The binder covered a largely helical face of an HTH arsR-type domain-containing protein from Chitinophaga, where aromatic and aliphatic side chains lay among charged ones.

Target sequence: MDELFKGIADPVRREMLELLRRQPLNVNQINEHFEGISRQAVSKHLGVLEACGLVKIYQAGRERYGYLNRGAFFQLRDWLQEYLQLDRQSVKNDHGVFLERKIYQPGMELTYPVMLQAMLSKDRSFDTIFYNAVKTTGIFCKPSCGANPKPDNVIFYSTREDAIKNGYRACKRCKP

Starting binder: SDFEEILDIALDGDLLYRLLIALDAFIEFLEDGDDGDDDDDDSEDAFRAFLDAIDVFSEIFERASQ

Predicted starting complex, target first:
């Protein structure tokens, strides 16, 4: 697992993973998306991603293509669940995540992971329970809002009044 | 080891929970497998959230490893 985390710690390799998420690419095709990075550097990065298991390589004619190893992401999820000692029992519904018991129930503790999951899955059961304040826009939304802010740009507030006091205005789309 | 120290730092900041939740959201799109163009934005957003969580983790990892 250490090698996998090292493999994704590099911002160039992370951008390469995003490109390969969409379709298999060879070194030349990957390099076309970078400025100031040599083909040799891209080839070396691709090799690191293969060695840590994040990417697979296949030969098509004279070209070598990298593509995401989907199994590595399942293994990472399973490892994180074990490491964090989380309950693996889940009820499949509109969440689809192992944290299914994080569906809102009165008296529930609103921890950061619970609120983040609710926002990413647009869980309506948390509407009126907390609010997503987006630092980059100055707007706050309900958890089920159609907007897709980056999590690092979001602060959660338990009340509308707290979001307003901290300089955020209500989203005109979701009307929180 | 250095890796265990990095994990302790990441756990203290809730980063591993953030990473897991973003990853689980992305994996759900992978498991659906039959989706076409309509799910591209949501799948891209889920993967981007995963990479953003990794970016925060990477900063801690580099500091602890150097």
């Amino acid at each position: 697992m250490d090698e996998l985390f090292k493999g994704i710690a590099d911002p160039v390799r992370r951008e390469m993973l995003e490109l390969l998420r969409r379709q298999p690419l060879n070194v030349n095709q990957i390099n076309e998306h970078f400025e100031g990075i040599s083909r040799q550097a891209v080839s070396k990065h691709l090799g690191v991603l293969e060695a840590c298991g994040l990417v697979k390589i296949y030969q098509a004619g004279r070209e070598r293509y990298g593509y995401l190893n989907r199994g590595a992401f399942f293994q990472l999820r399973d490892w994180l669940q074990e490491y964090l000692q989380l309950d693996r029992q889940s009820v499949k519904n509109d969440h689809g995540v192992f944290l299914e018991r994080k569906i809102y129930q009165p008296g529930m503790e609103l921890t950061y992971p619970v609120m983040l999951q609710a926002m990413l899955s647009k869980d309506r059961s948390f509407d009126t329970i907390f609010y997503n304040a987006v630092k980059t826009t100055g707007i706050f939304c309900k958890p089920s809002c159609g907007a897709n802010p980056k999590p690092d740009n979001v602060i959660f507030y338990s009340t509308r009044e707290d979001a307003i006091k901290n300089g955020y205005r209500a989203c005109k789309r979701c009307k929180p | 080891s250095d890796f265990e120290e990095i994990l302790d730092i990441a756990l203290d900041g809730d980063l591993l929970y953030r990473l897991l939740i973003a990853l689980d959201a992305f994996i759900e799109f992978l498991e659906d497998g039959d989706d076409g163009d309509d799910d591209d934005d949501d799948s891209e957003d889920a993967f981007r959230a995963f990479l953003d969580a990794i970016d925060v983790f990477s900063e801690i990892f580099e500091r602890a490893s150097q």

The binder's first helix lay against target F5, W79 and Y83, its second followed the target from R70 to L84, and its third faced target I8, R14 and E18. Structures and outcomes alike came from computation, and none was measured in an assay.

The first mutant combined D to R at position 8, L to Y at 20, I to Y at 21 and F to W at 47. Predicted affinity increased, making it the running best. Binder Y20 still lay against target R77, L80 and Q81 and added a hydrogen bond to R88, while binder Y21 reached beyond target L116 to L99 and Q117. Positions 8 and 47 kept their partners. The larger rings may have covered more surface, though no substitution was isolated.

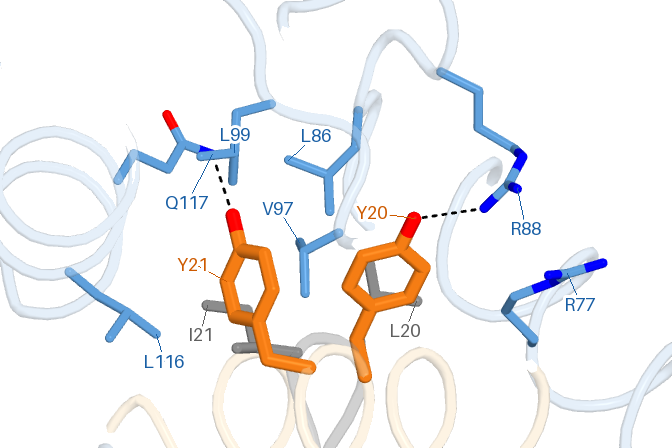
L to Y at 20 and I to Y at 21 near target R77, R88 and L116, with old side chains gray, new ones orange and target residues blue. In every panel, a dashed line is a polar contact in that particular model; the text follows the consensus of the predictions, so the two can differ.

With D to G at position 14, Y to F at 20, E to M at 28 and E to V at 44, predicted affinity held steady. The pose shifted, and the binder gave up its hydrogen bond to target R88 and the salt bridges from position 44 to target R21 and R22. These bonds may have been dispensable, or their loss offset.

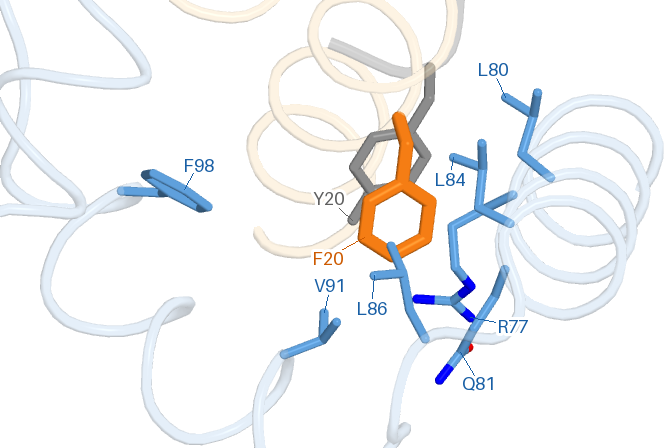
Y to F at 20 beside target R77, L80, Q81 and L84.

L to Y at position 11, D to W at 14, L to V at 19 and I to E at 27 sharply decreased predicted affinity. No reliable binding arrangement emerged. Binder L19 had touched target F5 and L80, and binder I27 target F73, F74 and R77, so shortening one and charging the other may have weakened the hydrophobic core.

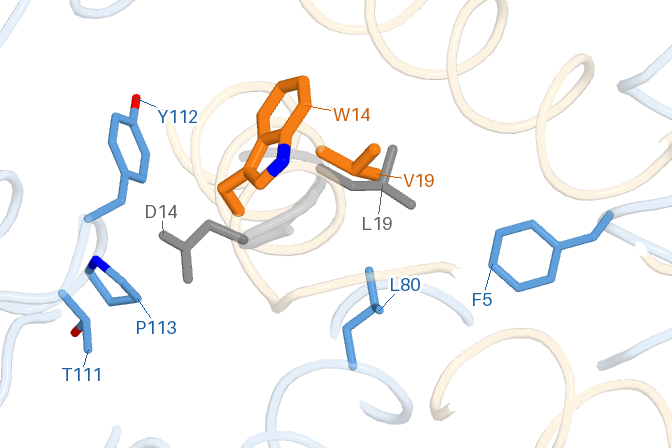
D to W at 14 and L to V at 19, overlaid on the earlier pose near target F5, L80 and Y112.

The next mutant carried L to E at position 19, L to R at 30, I to F at 54 and F to L at 57, and the modelled interface deteriorated. The binder adopted a different pose, in which its E19 no longer reached target F5 and L80 and its R30 had left target R70. Charges probably suited neither the nonpolar patch nor the neighbouring arginine.

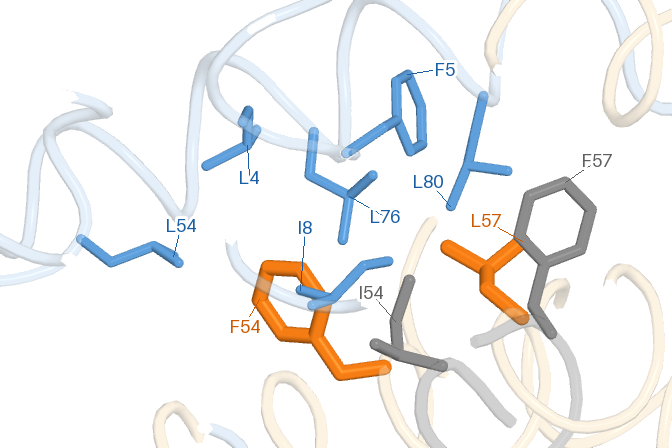
I to F at 54 and F to L at 57 near target F5, I8 and L80.

After L to Y at position 16, E to F at 28, F to Y at 50 and F to L at 61, predicted affinity decreased steeply. The complex could not be modelled with confidence. Binder L16 had rested on target Y83 and L84, and binder F50 on target I8, F73 and L76, sites where a hydroxyl might be hard to bury.

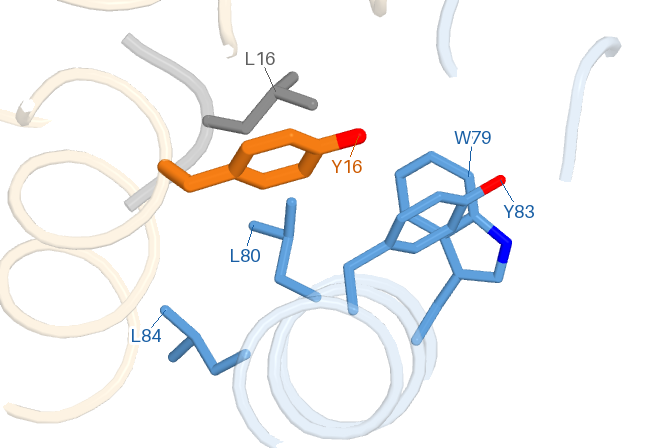
L to Y at 16 beside target W79, L80, Y83 and L84.

F to L at position 3, D to M at 14, L to M at 16 and L to I at 30 decreased predicted affinity. In a shifted pose, binder L3 lost the phenylalanine's contacts with target D2, F5 and W79, and binder M16 left target Y83. Position 30 also lost its backbone hydrogen bond to target R70, so the cost may have been shared.

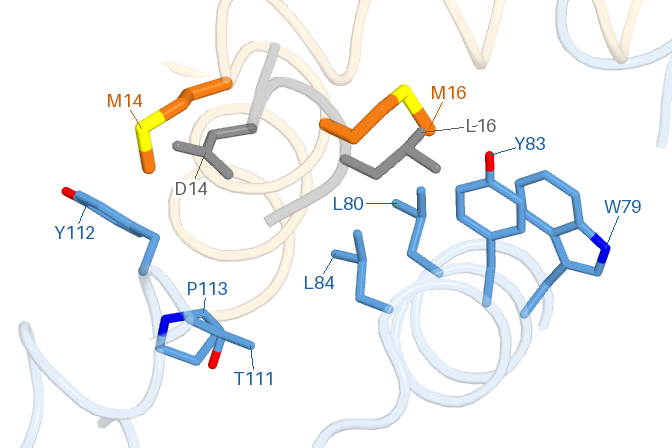
L to M at 16 and D to M at 14 near target W79, L84 and Y112.

With F to P at position 50 alone, the modelled interface deteriorated severely. No dependable pose remained. Proline removed the ring that had lain against target I8, F73 and L76 and, lacking a backbone NH, probably disrupted the binder's third helix too.

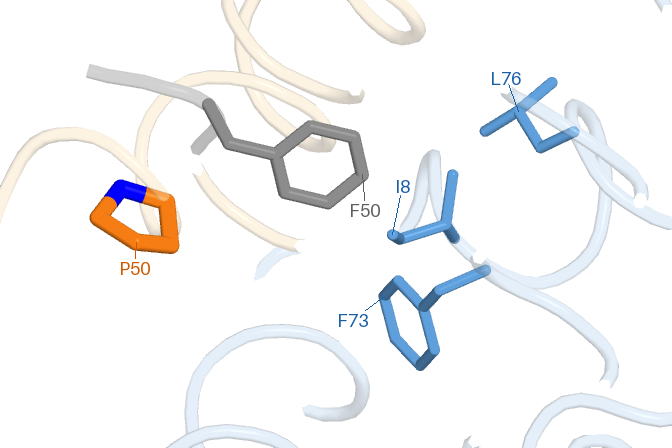
F to P at 50, overlaid on the earlier pose beside target I8, F73 and L76.

D to S at position 45 left predicted affinity essentially unchanged. The aspartate's salt bridge to target K150 disappeared, suggesting that this link to a loop contributed little.

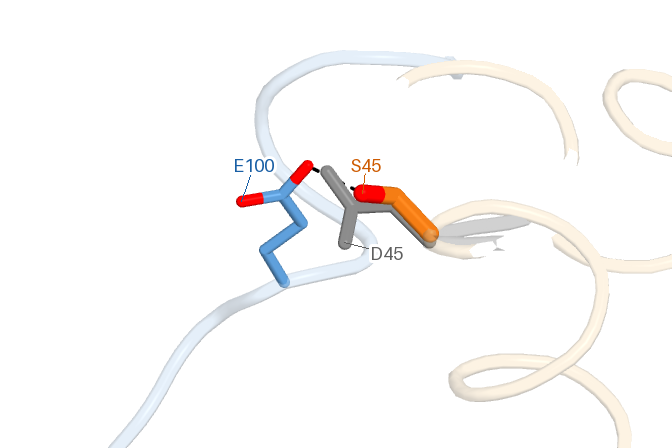
D to S at 45, shown with target E100.

The modelled interface responded to L to F at position 16, L to I at 23, E to D at 44 and D to E at 55 by deteriorating. Binder I23 still touched target F73, L76 and R77, but the pose moved, binder F50 lost target I8, and position 55 lost its salt bridge to target R14. Even these chemically mild changes may have altered the fit.

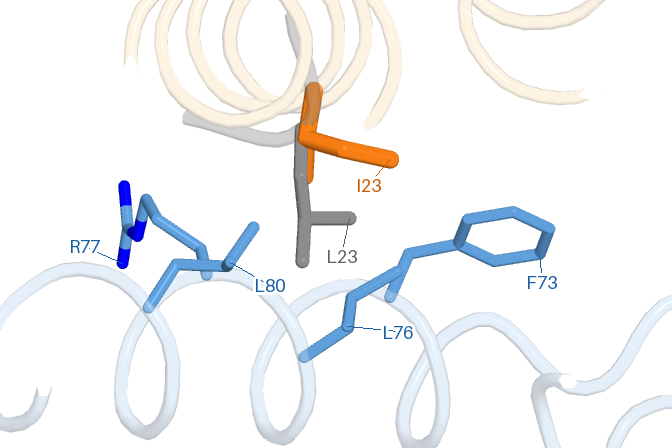
L to I at 23 among target F73, L76, R77 and L80.

A to H at position 25 made no appreciable difference to predicted affinity. Neither side chain made lasting contact with the target.

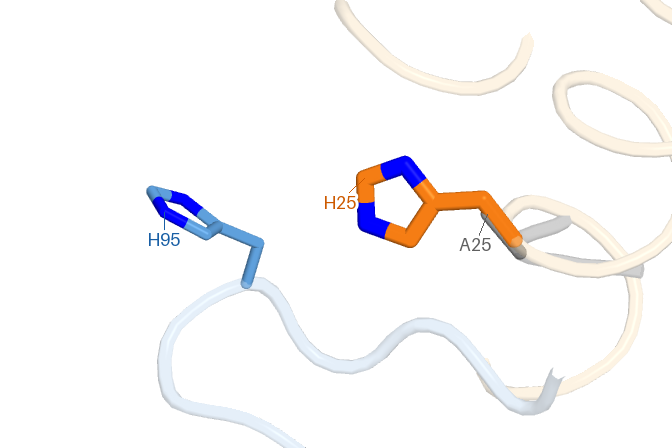
A to H at 25, shown with target H95.

F to W at position 26 increased predicted affinity and became part of the running best. The tryptophan kept target R21 and F73 and extended to L68, while binder W47 gained a hydrogen bond to target E18. The broader ring probably filled this site better, despite some lost packing at binder positions 19 and 27.

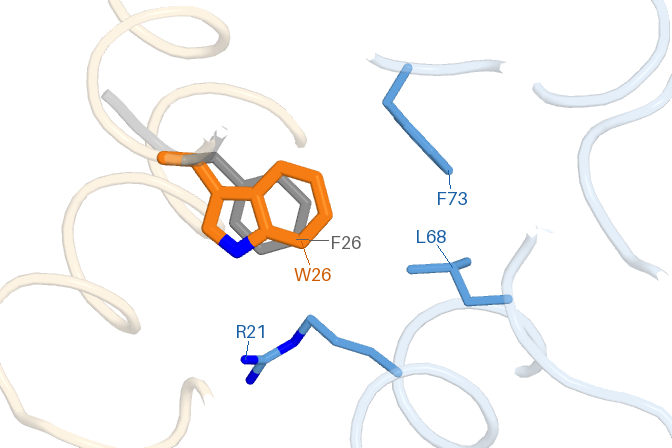
F to W at 26 beside target R21, L68 and F73.

Y to F at position 20, E to V at 44, D to A at 52 and D to K at 55 left the modelled interface about level. Binder F20 kept the tyrosine's partners. Salt bridges to target R14, R21 and R22 were lost, but so were like-charge pairings with target E18 and D152, which may have compensated.

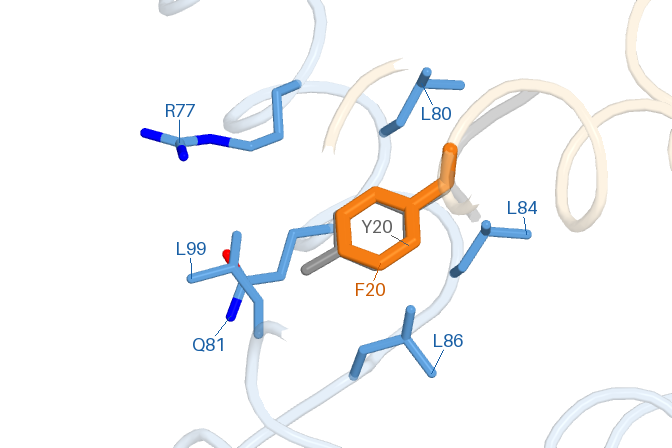
Y to F at 20 beside target R77, L80, Q81 and L86.

Predicted affinity was similarly steady with L to K at position 11. The leucine had only grazed target L84, and the lysine lay against it, presumably with its charge in solvent.

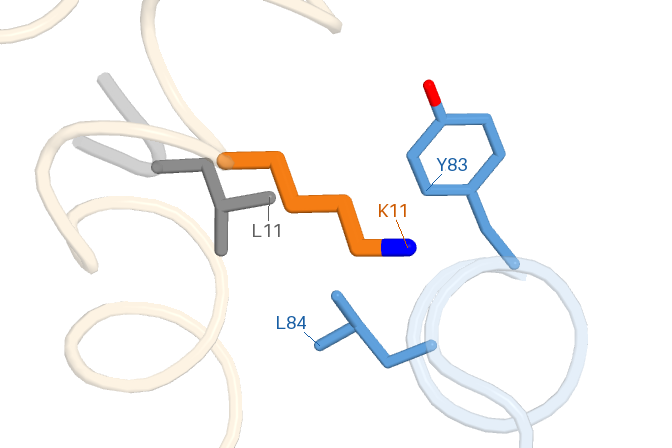
L to K at 11 near target Y83 and L84.

L to Y at position 16, this time alone, greatly decreased predicted affinity. The leucine had nestled among target L80, Y83 and L84, whereas the tyrosine kept only L84 in a shifted pose. The site appeared too snug for a large, polar-tipped ring, which could also explain the earlier loss involving this substitution.

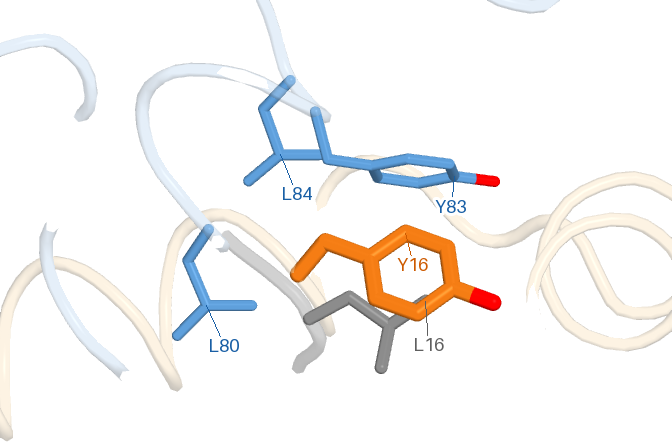
L to Y at 16 beside target L80, Y83 and L84.

With L to M at position 19, I to L at 27, D to G at 38 and F to Y at 61, the modelled interface improved, giving a new running best. Binder M19 settled against target F5 and L80, which the leucine had by then only brushed, and binder L27 added target F73 to F74 and R77. Binder Y61 hydrogen-bonded to target D2, while the glycine gave up bonds to target R21. Fuller hydrophobic packing plausibly helped, but the substitutions were not tested separately.

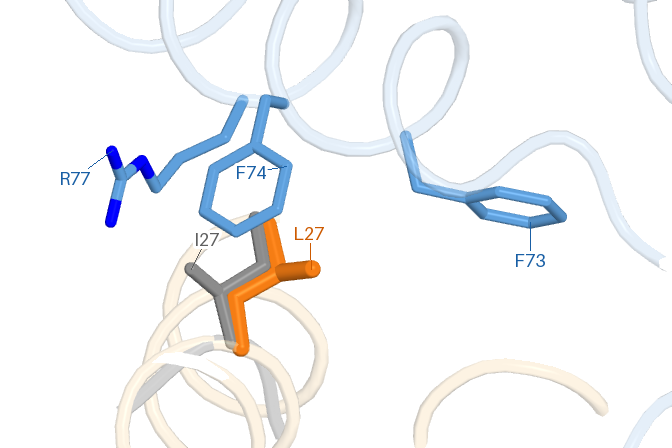
I to L at 27 beside target F73, F74 and R77.

Y to W at position 17, L to M at 23, L to K at 27 and D to S at 55 brought a large decrease in predicted affinity. Binder K27 lost target F73 and put a positive charge near target R77, a likely source of repulsion. The pose shifted, and binder S55 could not replace the salt bridge to target R14.

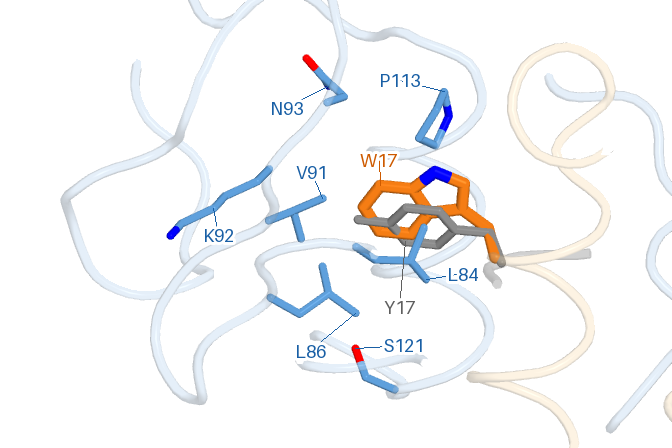
Y to W at 17 near target L84, L86 and P113.

Under L to I at position 11, Y to R at 20, D to Q at 24 and L to M at 27, the modelled interface deteriorated greatly. Binder R20 lost the ring's contacts with target R77 and L84, and binder Q24 traded a salt bridge to target R77 for a hydrogen bond. Binder M27 kept its partners. The more positive surface probably matched that target arginine poorly.

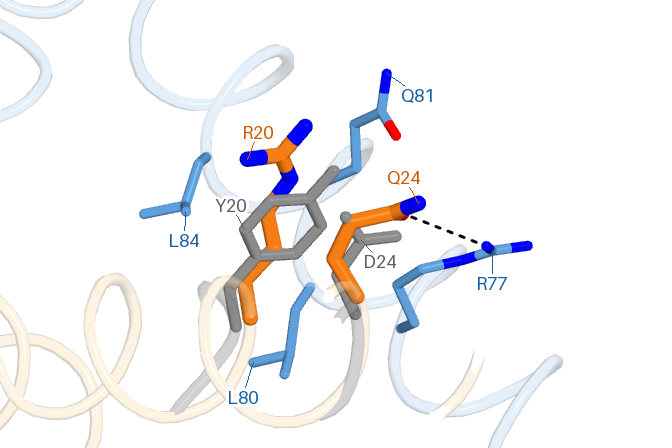
Y to R at 20 and D to Q at 24 beside target R77, L80, Q81 and L84.

Y to F at position 20, L to F at 23, L to I at 30 and L to V at 51 markedly decreased predicted affinity. The pose shifted, separating binder F50 from target F73 and binder I54 from target F5. Since phenylalanine at 20 had been tolerated in other mutants, crowding by binder F23 against target F73, L76 and R77 was a plausible but unproven cause.

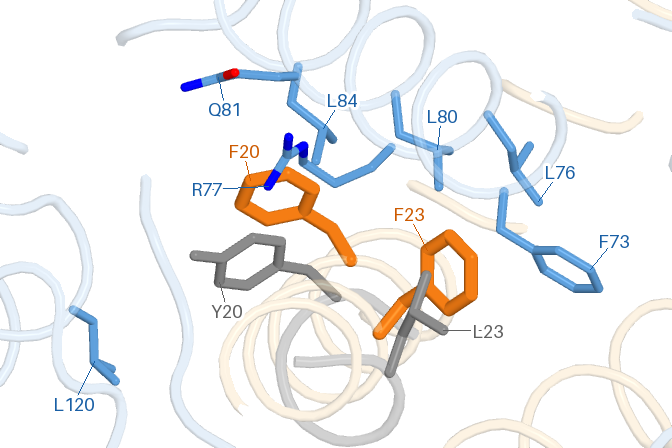
Y to F at 20 and L to F at 23 beside target F73, L76, R77 and L80.

The best design overall carried R8, M19, Y20, Y21, W26, L27, G38, W47 and Y61 in place of the starting residues. Its modelled interface was confidently placed and far better than at the start.

Final binder: SDFEEILRIALDGDLLYRMYYALDAWLEFLEDGDDGDGDDDDSEDAWRAFLDAIDVFSEIYERASQ

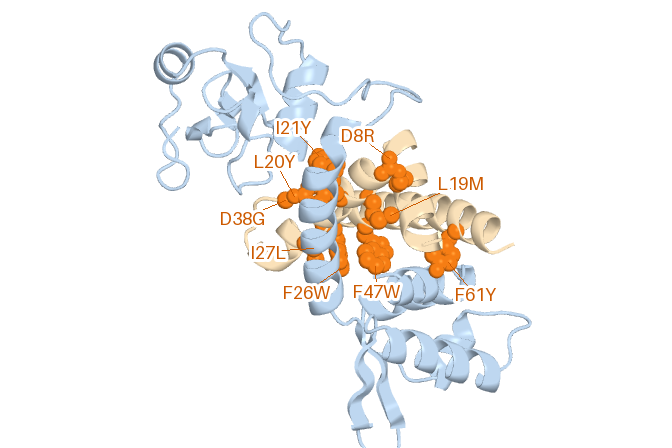
The whole final complex, with the target pale blue, the binder pale orange and side chains that differ from the start as orange spheres.

The predictions favored a closely fitted hydrophobic core on the binder's second and third helices. Single substitutions gave the clearest evidence: leucine over tyrosine at binder position 16, against target L80, Y83 and L84; tryptophan over phenylalanine at 26, reaching target L68; and phenylalanine over proline at 50, against target I8, F73 and L76. Grouped substitutions pointed less firmly to methionine at binder position 19, leucine at 23, 27 and 30, aromatic rings at 3, 20, 47 and 61, and an acid at 24 facing target R77. Binder positions 11, 25 and 45 tolerated change, and several peripheral salt bridges appeared expendable. The predictions argued against extra bulk at 16 and perhaps 23, charges at 19 or 27, positive side chains near target R70 and R77, and proline within the binding helices.